Student: What is the target, and where does the binder sit on it?

Tutor: It is archaeal SRP19, a protein of the signal recognition particle. The binder, a nanobody, sits across two helices and their neighbouring loops.

Student: Here are the sequences, each numbered consecutively rather than by an antibody scheme.

Target: MSEDRAIVIYPEYFDFNLNRSQGRKVPVNISVKKPNVEEIFGILKNLGSSVKKSQKSHSSNWHSELGSINLFYEGTKVSLLHKIGKELKIIRKTD

Starting nanobody: QVQLVESGGGVVQPGRSLRLSCAASGSVSRIHIMGWYRQAPGKQRELVASIQVRTGTTNYADSVKGRFTISRDNSKNTMYLQMNSLKPEDTAVYYCYAWTAGRDSSGRRTFPFYWGQGTQVTVSS

Predicted complex (target, then binder):
């Protein structure tokens, strides 16, 4: 009876400078400095997930919004978070 | 900026094959992922396939797995979509895209998508 789960992804999950109690959800070795919601959104779109940004649309581009992503995913949240973190590290190594 | 030029679309009968090409130029070293989206009339744009340019990792929509193959020639900055066993349901405009990392004029990191103009694929008897 599993359906795809509704999952919310926050950039804080991948923040190198946060500990787990502060919101980090992945190991430090797949965390980055100042994770960016647009970076994570791009990664998720490229995985083929049905993703929506959960930003309120007041003025089309300001960080006064929640800065989170909603999606449905058939795997576990943990496995998804690890995929995102690994891709973030790849992107940041080539910067 | 990245420029994307698509080719290979057309009209074919069900069961036939097409090969789409997408050539990238400009700031190609900033590209992390390339791929294809498609949009059928009255439907939302959906991911078809993508490839991570550094690892070669591919991803496919369930509706095309086993029939479509994405590949990339890094030396030519060209991506291909081999579409086999085409069905009427594959009829859509196919958009090549590139997802990049860059910086805006204030130095902030940006992650823009660049899109081709689209190429029509029509599968009908």

Tutor: The site's helical stretches span target residues E38 to L47 and E87 to K93, with N36, G48, T94 and D95 in loops. Every complex here is a model, and every binding outcome a prediction. Edits are always in the binder, and each design is compared with the parent sequence, the best so far.

Student: Is W to S at position 99, with F to S at 111, expected to enhance or reduce affinity?

Tutor: It is expected to reduce it sharply, leaving no reliable pose. In CDR3, W99 lies against target E39, G42, I43 and I91, and F111 against N36, E38 and E39. Serines are probably too small to cover that surface.

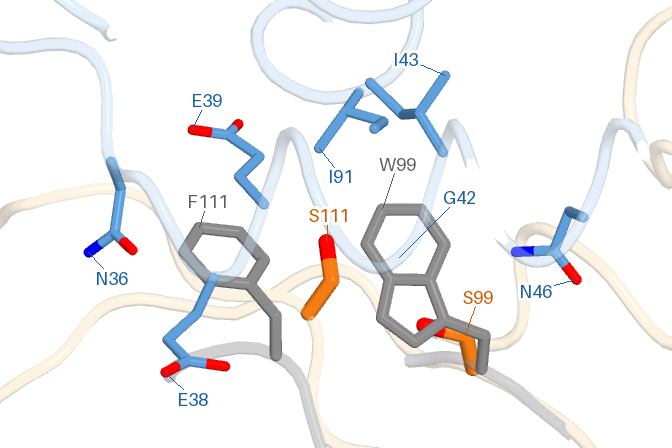
Serines at 99 and 111 overlaid on the parent pose near target E39 and I91, with old side chains gray, new ones orange and target residues blue. Each close-up shows one of several predicted models, with close polar atoms joined by dashes; some don't hold up in repeat predictions, and the text doesn't count them.

Student: Estimate the effect of S to R at 50, Q to R at 52 and Y to D at 97.

Tutor: They likely impair binding severely. Binder S50 hydrogen-bonds to the backbone of target N46, Q52 to E87, and Y97 to N46. The variant has no dependable pose, perhaps because three new charges fit these neutral contacts poorly.

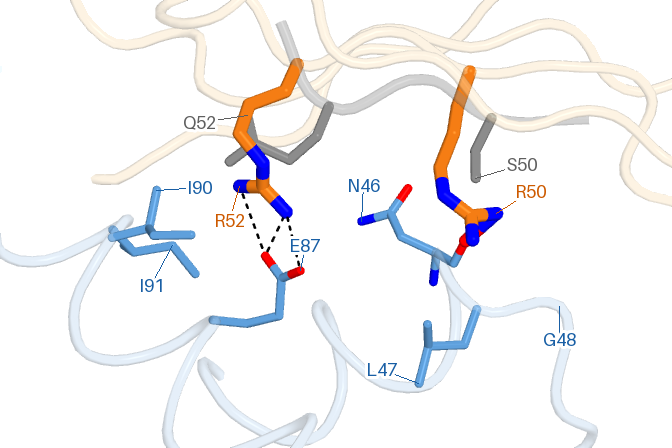
Arginines at 50 and 52, with target N46 and E87.

Student: Should I prioritize I to V at 33, R to N at 54 and R to F at 103?

Tutor: No particular reason; predicted binding is about unchanged. Binder V33 still touches target N46, and N54 adds a hydrogen bond to its contact with T94. F103 gives up the salt bridge to target D95, which seems dispensable in this combination.

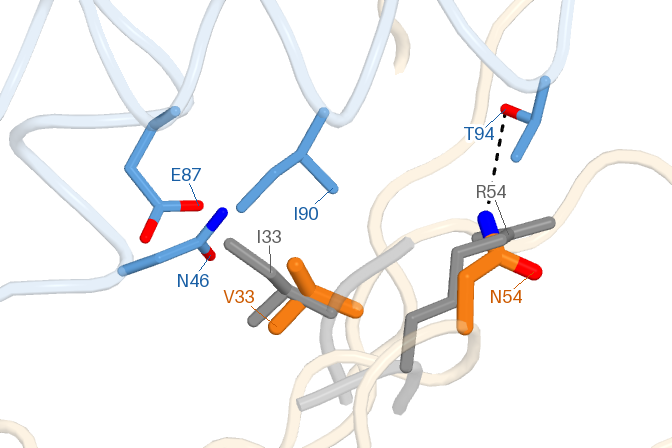
Valine 33 and asparagine 54, with target N46 and T94.

Student: Categorise I to E at 33.

Tutor: Strongly affinity-reducing, by prediction, with no settled pose. In CDR1, I33 rests on target N46. Glutamate would put a negative charge near target E87, where repulsion and the cost of shedding water could both hurt.

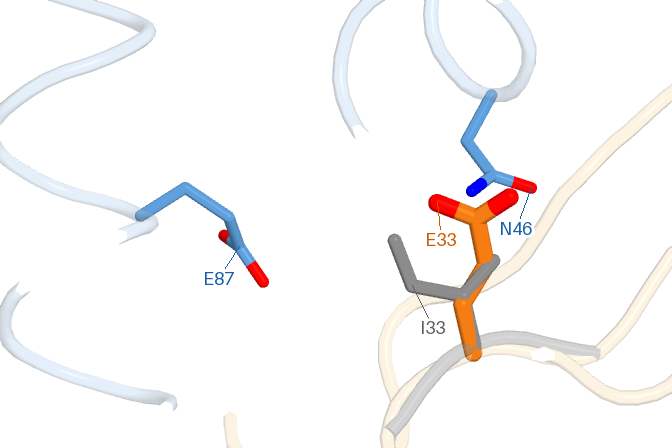
Glutamate 33 overlaid on the parent pose, with target N46 and E87.

Student: What is expected of Y to K at 97 with F to L at 111?

Tutor: A large reduction in affinity is expected, and the placement becomes uncertain. One binder ring hydrogen-bonds to target N46, and the other covers N36, E38 and E39. Losing either might be responsible, as might the added charge.

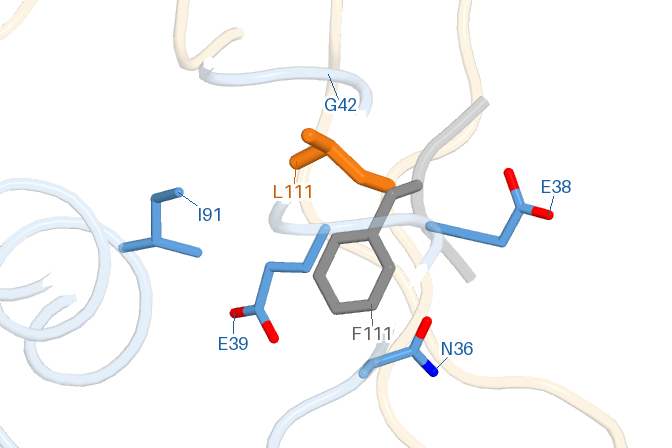
Leucine 111 overlaid on the parent pose, with target N36, E38 and E39.

Student: Estimate the effect of H to L at 32 and F to E at 113.

Tutor: They likely improve binding. Binder L32 keeps histidine's contacts with target I91 and T94 using a greasier side chain. E113 trades packing against target G42 and K45 for a salt bridge to K45, and binder R30 gains a hydrogen bond to the backbone of D95. Either edit could be helping, and both enter the parent sequence.

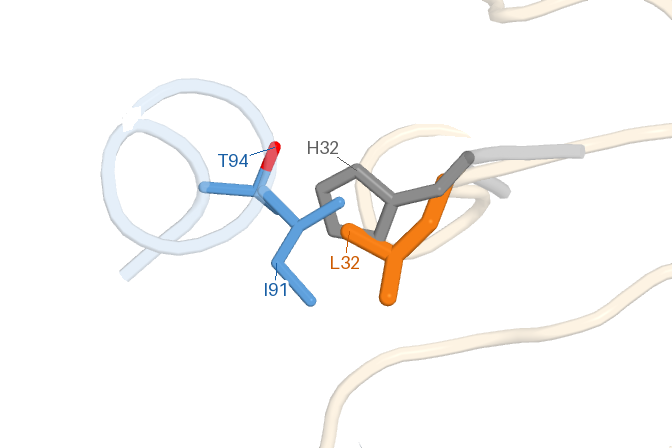
Leucine 32, with target I91 and T94.

Student: Should I prioritize I to F at 33?

Tutor: Yes; predicted binding rises. The ring keeps the contact with target N46 and also reaches E87. That wider coverage apparently outweighs a lost hydrogen bond between binder N59 and the backbone of target N46. F33 is carried forward.

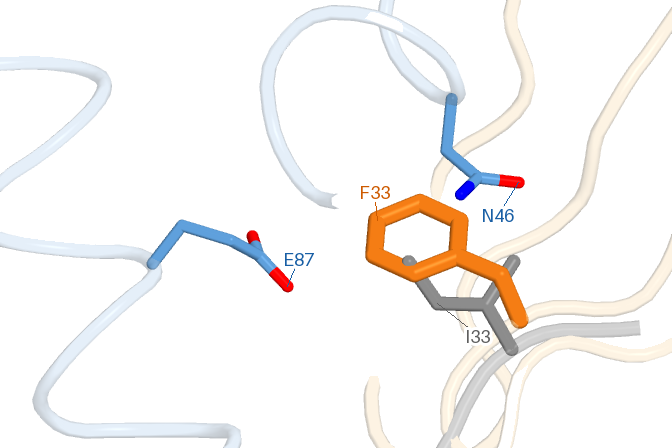
Phenylalanine 33, with target N46 and E87.

Student: Categorise R to D at 103 with R to L at 109.

Tutor: Strongly affinity-reducing in the model, with no trustworthy pose. Binder R103 pairs with target D95, while R109 rests against R92 despite their like charges. Since an earlier design tolerates losing that salt bridge, the trouble may be aspartate repelling D95, or the removal of R109.

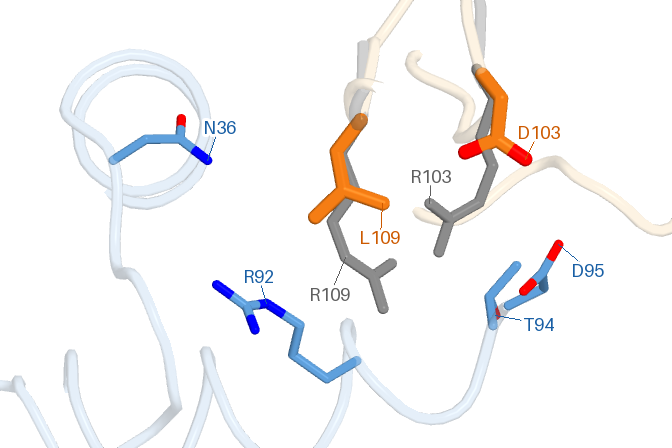
Aspartate 103 and leucine 109 overlaid on the parent pose, with target R92 and D95.

Student: Are N to W at 59, Y to L at 97 and F to Y at 111 expected to enhance or reduce affinity?

Tutor: They are expected to enhance it. In CDR2, W59 extends asparagine's contact with target L47 to G48 and hydrogen-bonds to the L47 backbone. Binder Y111 stays on target E38 and E39, adding a hydrogen bond to E39 and contact with I91. L97 loses the bond to target N46 and hardly reaches it. The larger rings plausibly compensate, and all three edits join the parent sequence.

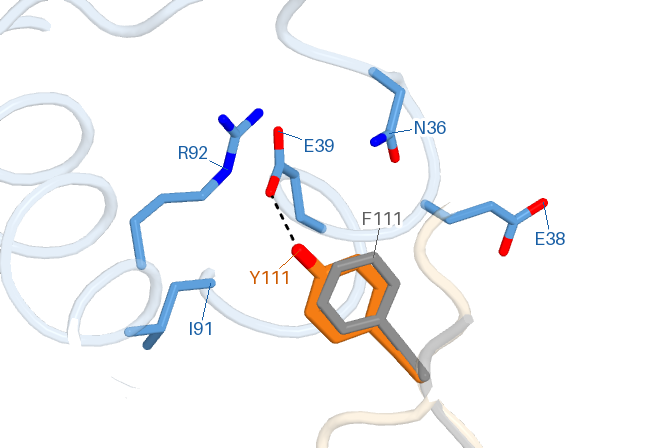
Tyrosine 111, with target E38, E39 and I91.

Student: Estimate the effect of W to N at 59, L to Y at 97 and E to W at 113.

Tutor: They likely maintain binding. Binder N59 keeps only its packing on target L47, Y97 recovers its bond to N46, and W113 leans on K45 without a salt bridge. Gains and losses may cancel. Y111 survives these two reversions, so it may account for the previous gain, but it is not isolated. The parent sequence stays.

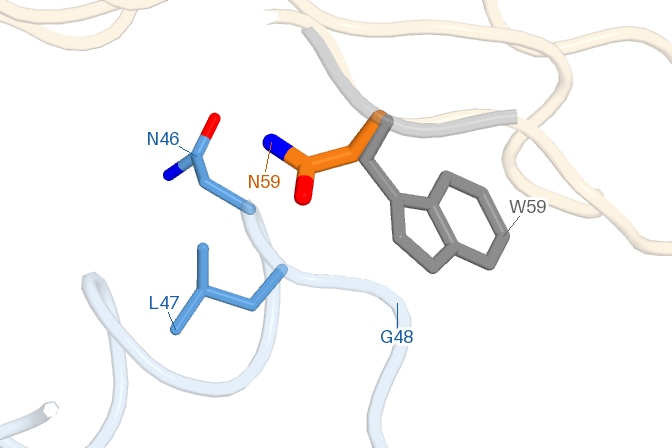
Asparagine 59, with target N46, L47 and G48.

Student: Should I prioritize L to R at 32?

Tutor: No; predicted binding falls steeply, and no clear pose emerges. Binder L32 sits on target I91 and T94, a largely nonpolar spot that probably cannot accommodate a long, charged side chain.

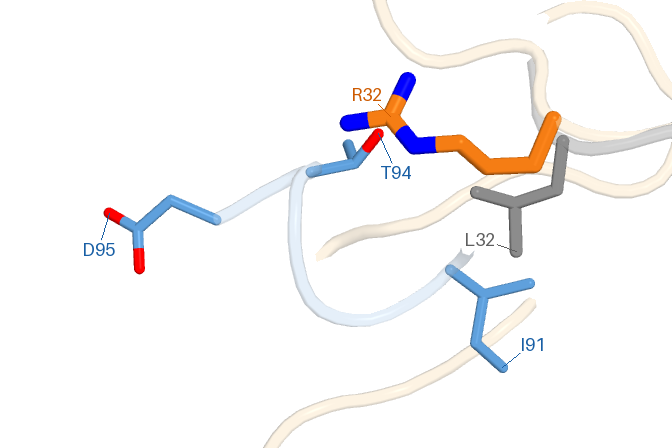
Arginine 32 overlaid on the parent pose, with target I91 and T94.

Student: Categorise F to Y at 33, L to A at 97 and Y to T at 111.

Tutor: Predicted to be strongly affinity-reducing, without a convincing pose. Binder F33 covers target N46, L47 and E87, while L97 only grazes N46. Threonine cannot match the reach of Y111 across target E38, E39 and I91, making it a suspect, though the three effects are entangled.

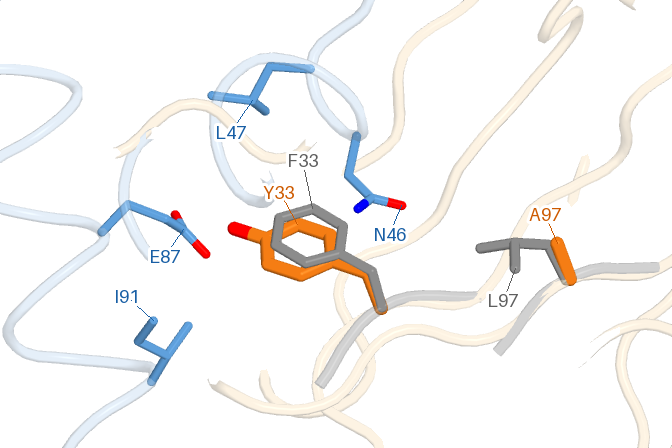
Tyrosine 33 and alanine 97 overlaid on the parent pose, with target N46, L47 and E87.

Student: What is expected of L to T at 32, W to V at 59 and Y to T at 111?

Tutor: Affinity is expected to drop greatly, and the binder shifts. Its T32 still meets target I91 and T94, but V59 scarcely reaches L47 and G48, and T111 swaps the ring's contacts for a hydrogen bond to the E38 backbone. Smaller side chains seem to leave too little surface engaged.

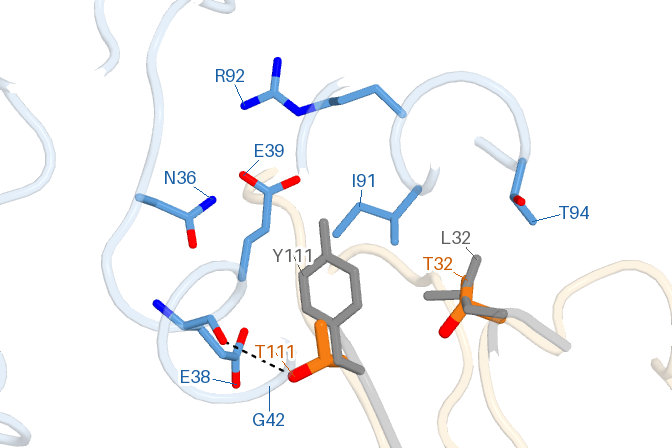
Threonines at 32 and 111, with target E38, I91 and T94.

Student: Estimate the effect of F to Y at 33 alone.

Tutor: It likely maintains binding. The ring stays on target N46 and L47 and now hydrogen-bonds to E87, while binder Q52 stops packing there. This even trade suggests that the earlier design containing Y33 suffers from its edits at 97 or 111. The parent sequence keeps F33.

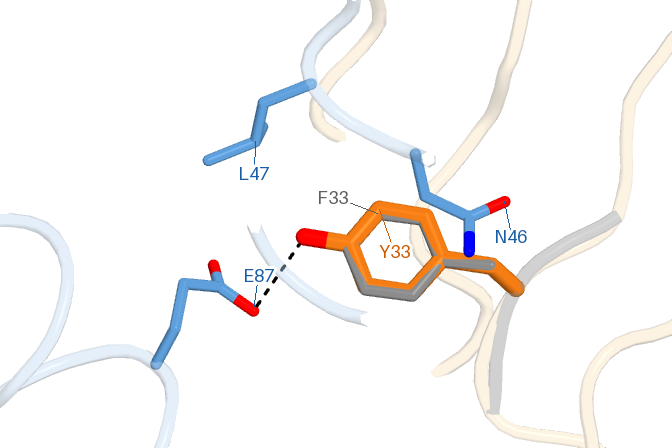
Tyrosine 33, with target N46, L47 and E87.

Student: Should I prioritize W to K at 99 with R to A at 109?

Tutor: No; modelled binding falls heavily, with no well-defined pose. Binder W99 spans both target helices, including I43 and I91, where a flexible, charged lysine is probably a poor substitute. Alanine also removes the long R109 side chain from target R92.

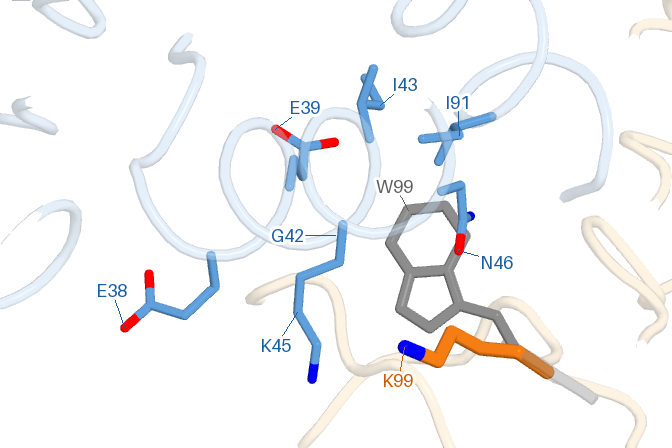
Lysine 99, with target G42, I43 and I91.

Student: Categorise S to V at 50, R to K at 54 and E to Y at 113.

Tutor: Strongly affinity-reducing, as computed, and the pose is unresolved. Valine cannot make serine's hydrogen bond to the backbone of target N46. Lysine may not reproduce how binder R54 lies along target I90 and K93 and bonds to K93 and T94. Tyrosine forfeits the K45 salt bridge, although other rings are tolerated at 113.

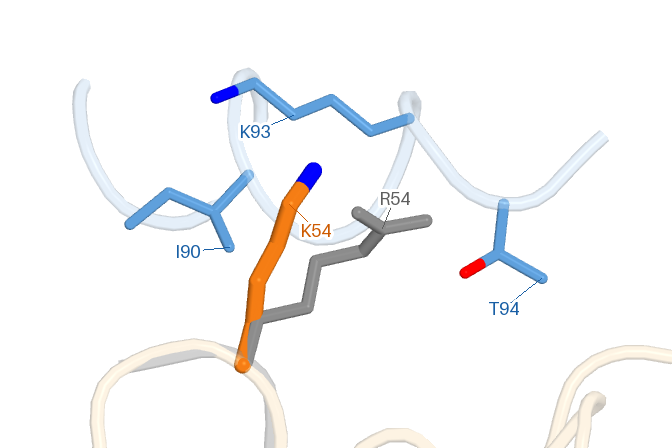
Lysine 54 overlaid on the parent pose, with target I90, K93 and T94.

Student: Is W to Y at 99 expected to enhance or reduce affinity?

Tutor: It is expected to reduce it greatly. Tryptophan touches target E39, G42, I43, N46 and I91; tyrosine keeps only G42. Binder F33 and Q52 also lose their packing on E87. This lone edit suggests that the position needs tryptophan's broad double ring, beyond simply being aromatic.

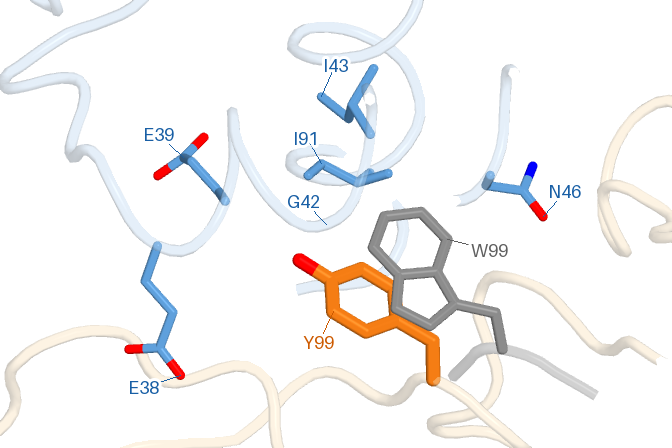
Tyrosine 99, with target G42, I43 and I91.

Student: Estimate the effect of W to I at 99 with Y to N at 111.

Tutor: They likely impair binding severely, leaving no credible pose. Both binder rings cover target E39 and I91. Isoleucine is hydrophobic and asparagine can hydrogen-bond, but presumably neither supplies enough flat surface.

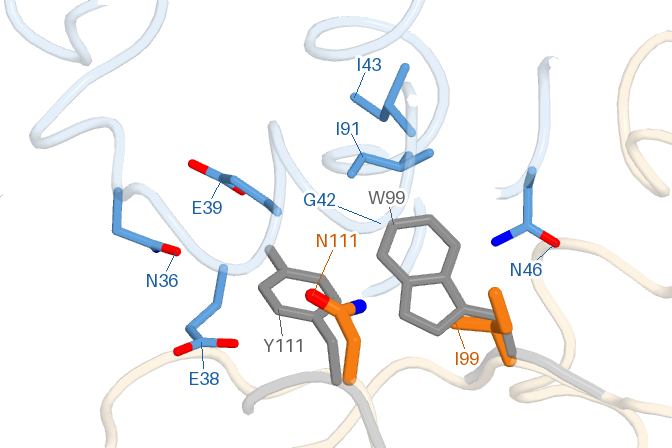
Isoleucine 99 and asparagine 111 overlaid on the parent pose, with target E39 and I91.

Student: Should I prioritize R to Y at 30 with A to L at 101?

Tutor: No particular reason; predicted binding hardly moves. Binder Y30 loses arginine's bond to the backbone of target D95, while L101 extends alanine's contact with T94 to D95. These may offset each other, and neither is kept.

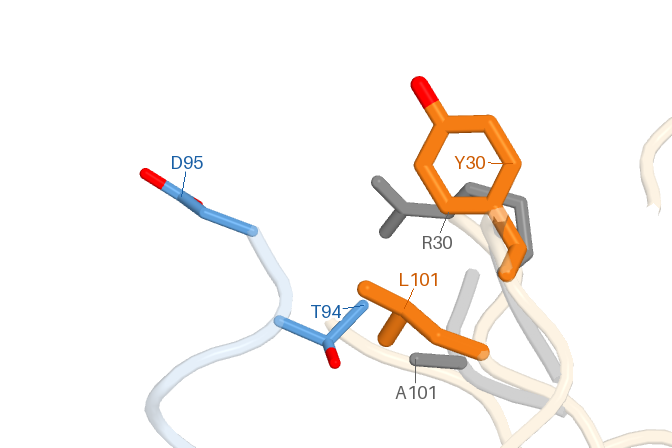
Tyrosine 30 and leucine 101, with target T94 and D95.

Student: Which design is best overall?

Tutor: The one carrying L32, F33, W59, L97, Y111 and E113. It has a confidently modelled interface and is predicted to bind far better than the start.

Final nanobody: QVQLVESGGGVVQPGRSLRLSCAASGSVSRILFMGWYRQAPGKQRELVASIQVRTGTTWYADSVKGRFTISRDNSKNTMYLQMNSLKPEDTAVYYCLAWTAGRDSSGRRTYPEYWGQGTQVTVSS

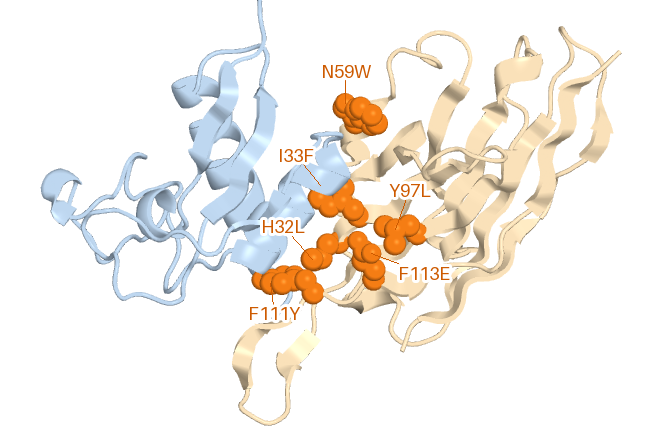
The final complex, with the target pale blue, the binder pale orange and changed side chains as orange spheres.

Student: What does this target want from a binder?

Tutor: The predictions favor broad aromatic coverage of its two helices: tryptophan at binder position 99 over target G42, I43 and I91, and phenylalanine or tyrosine at 33 beside N46 and E87. They favor leucine at 32 against I91 and tyrosine at 111 against E39, though both arrive with other edits. Positions 59, 97 and 113 allow alternatives in combination, and 30, 101 and 103 also look adaptable. Keeping binder S50, Q52 and R109 is prudent, since each is replaced only in designs with much weaker predicted binding. Above all, the predictions argue against shrinking the rings at 99 and 111, or placing arginine at 32 or glutamate at 33.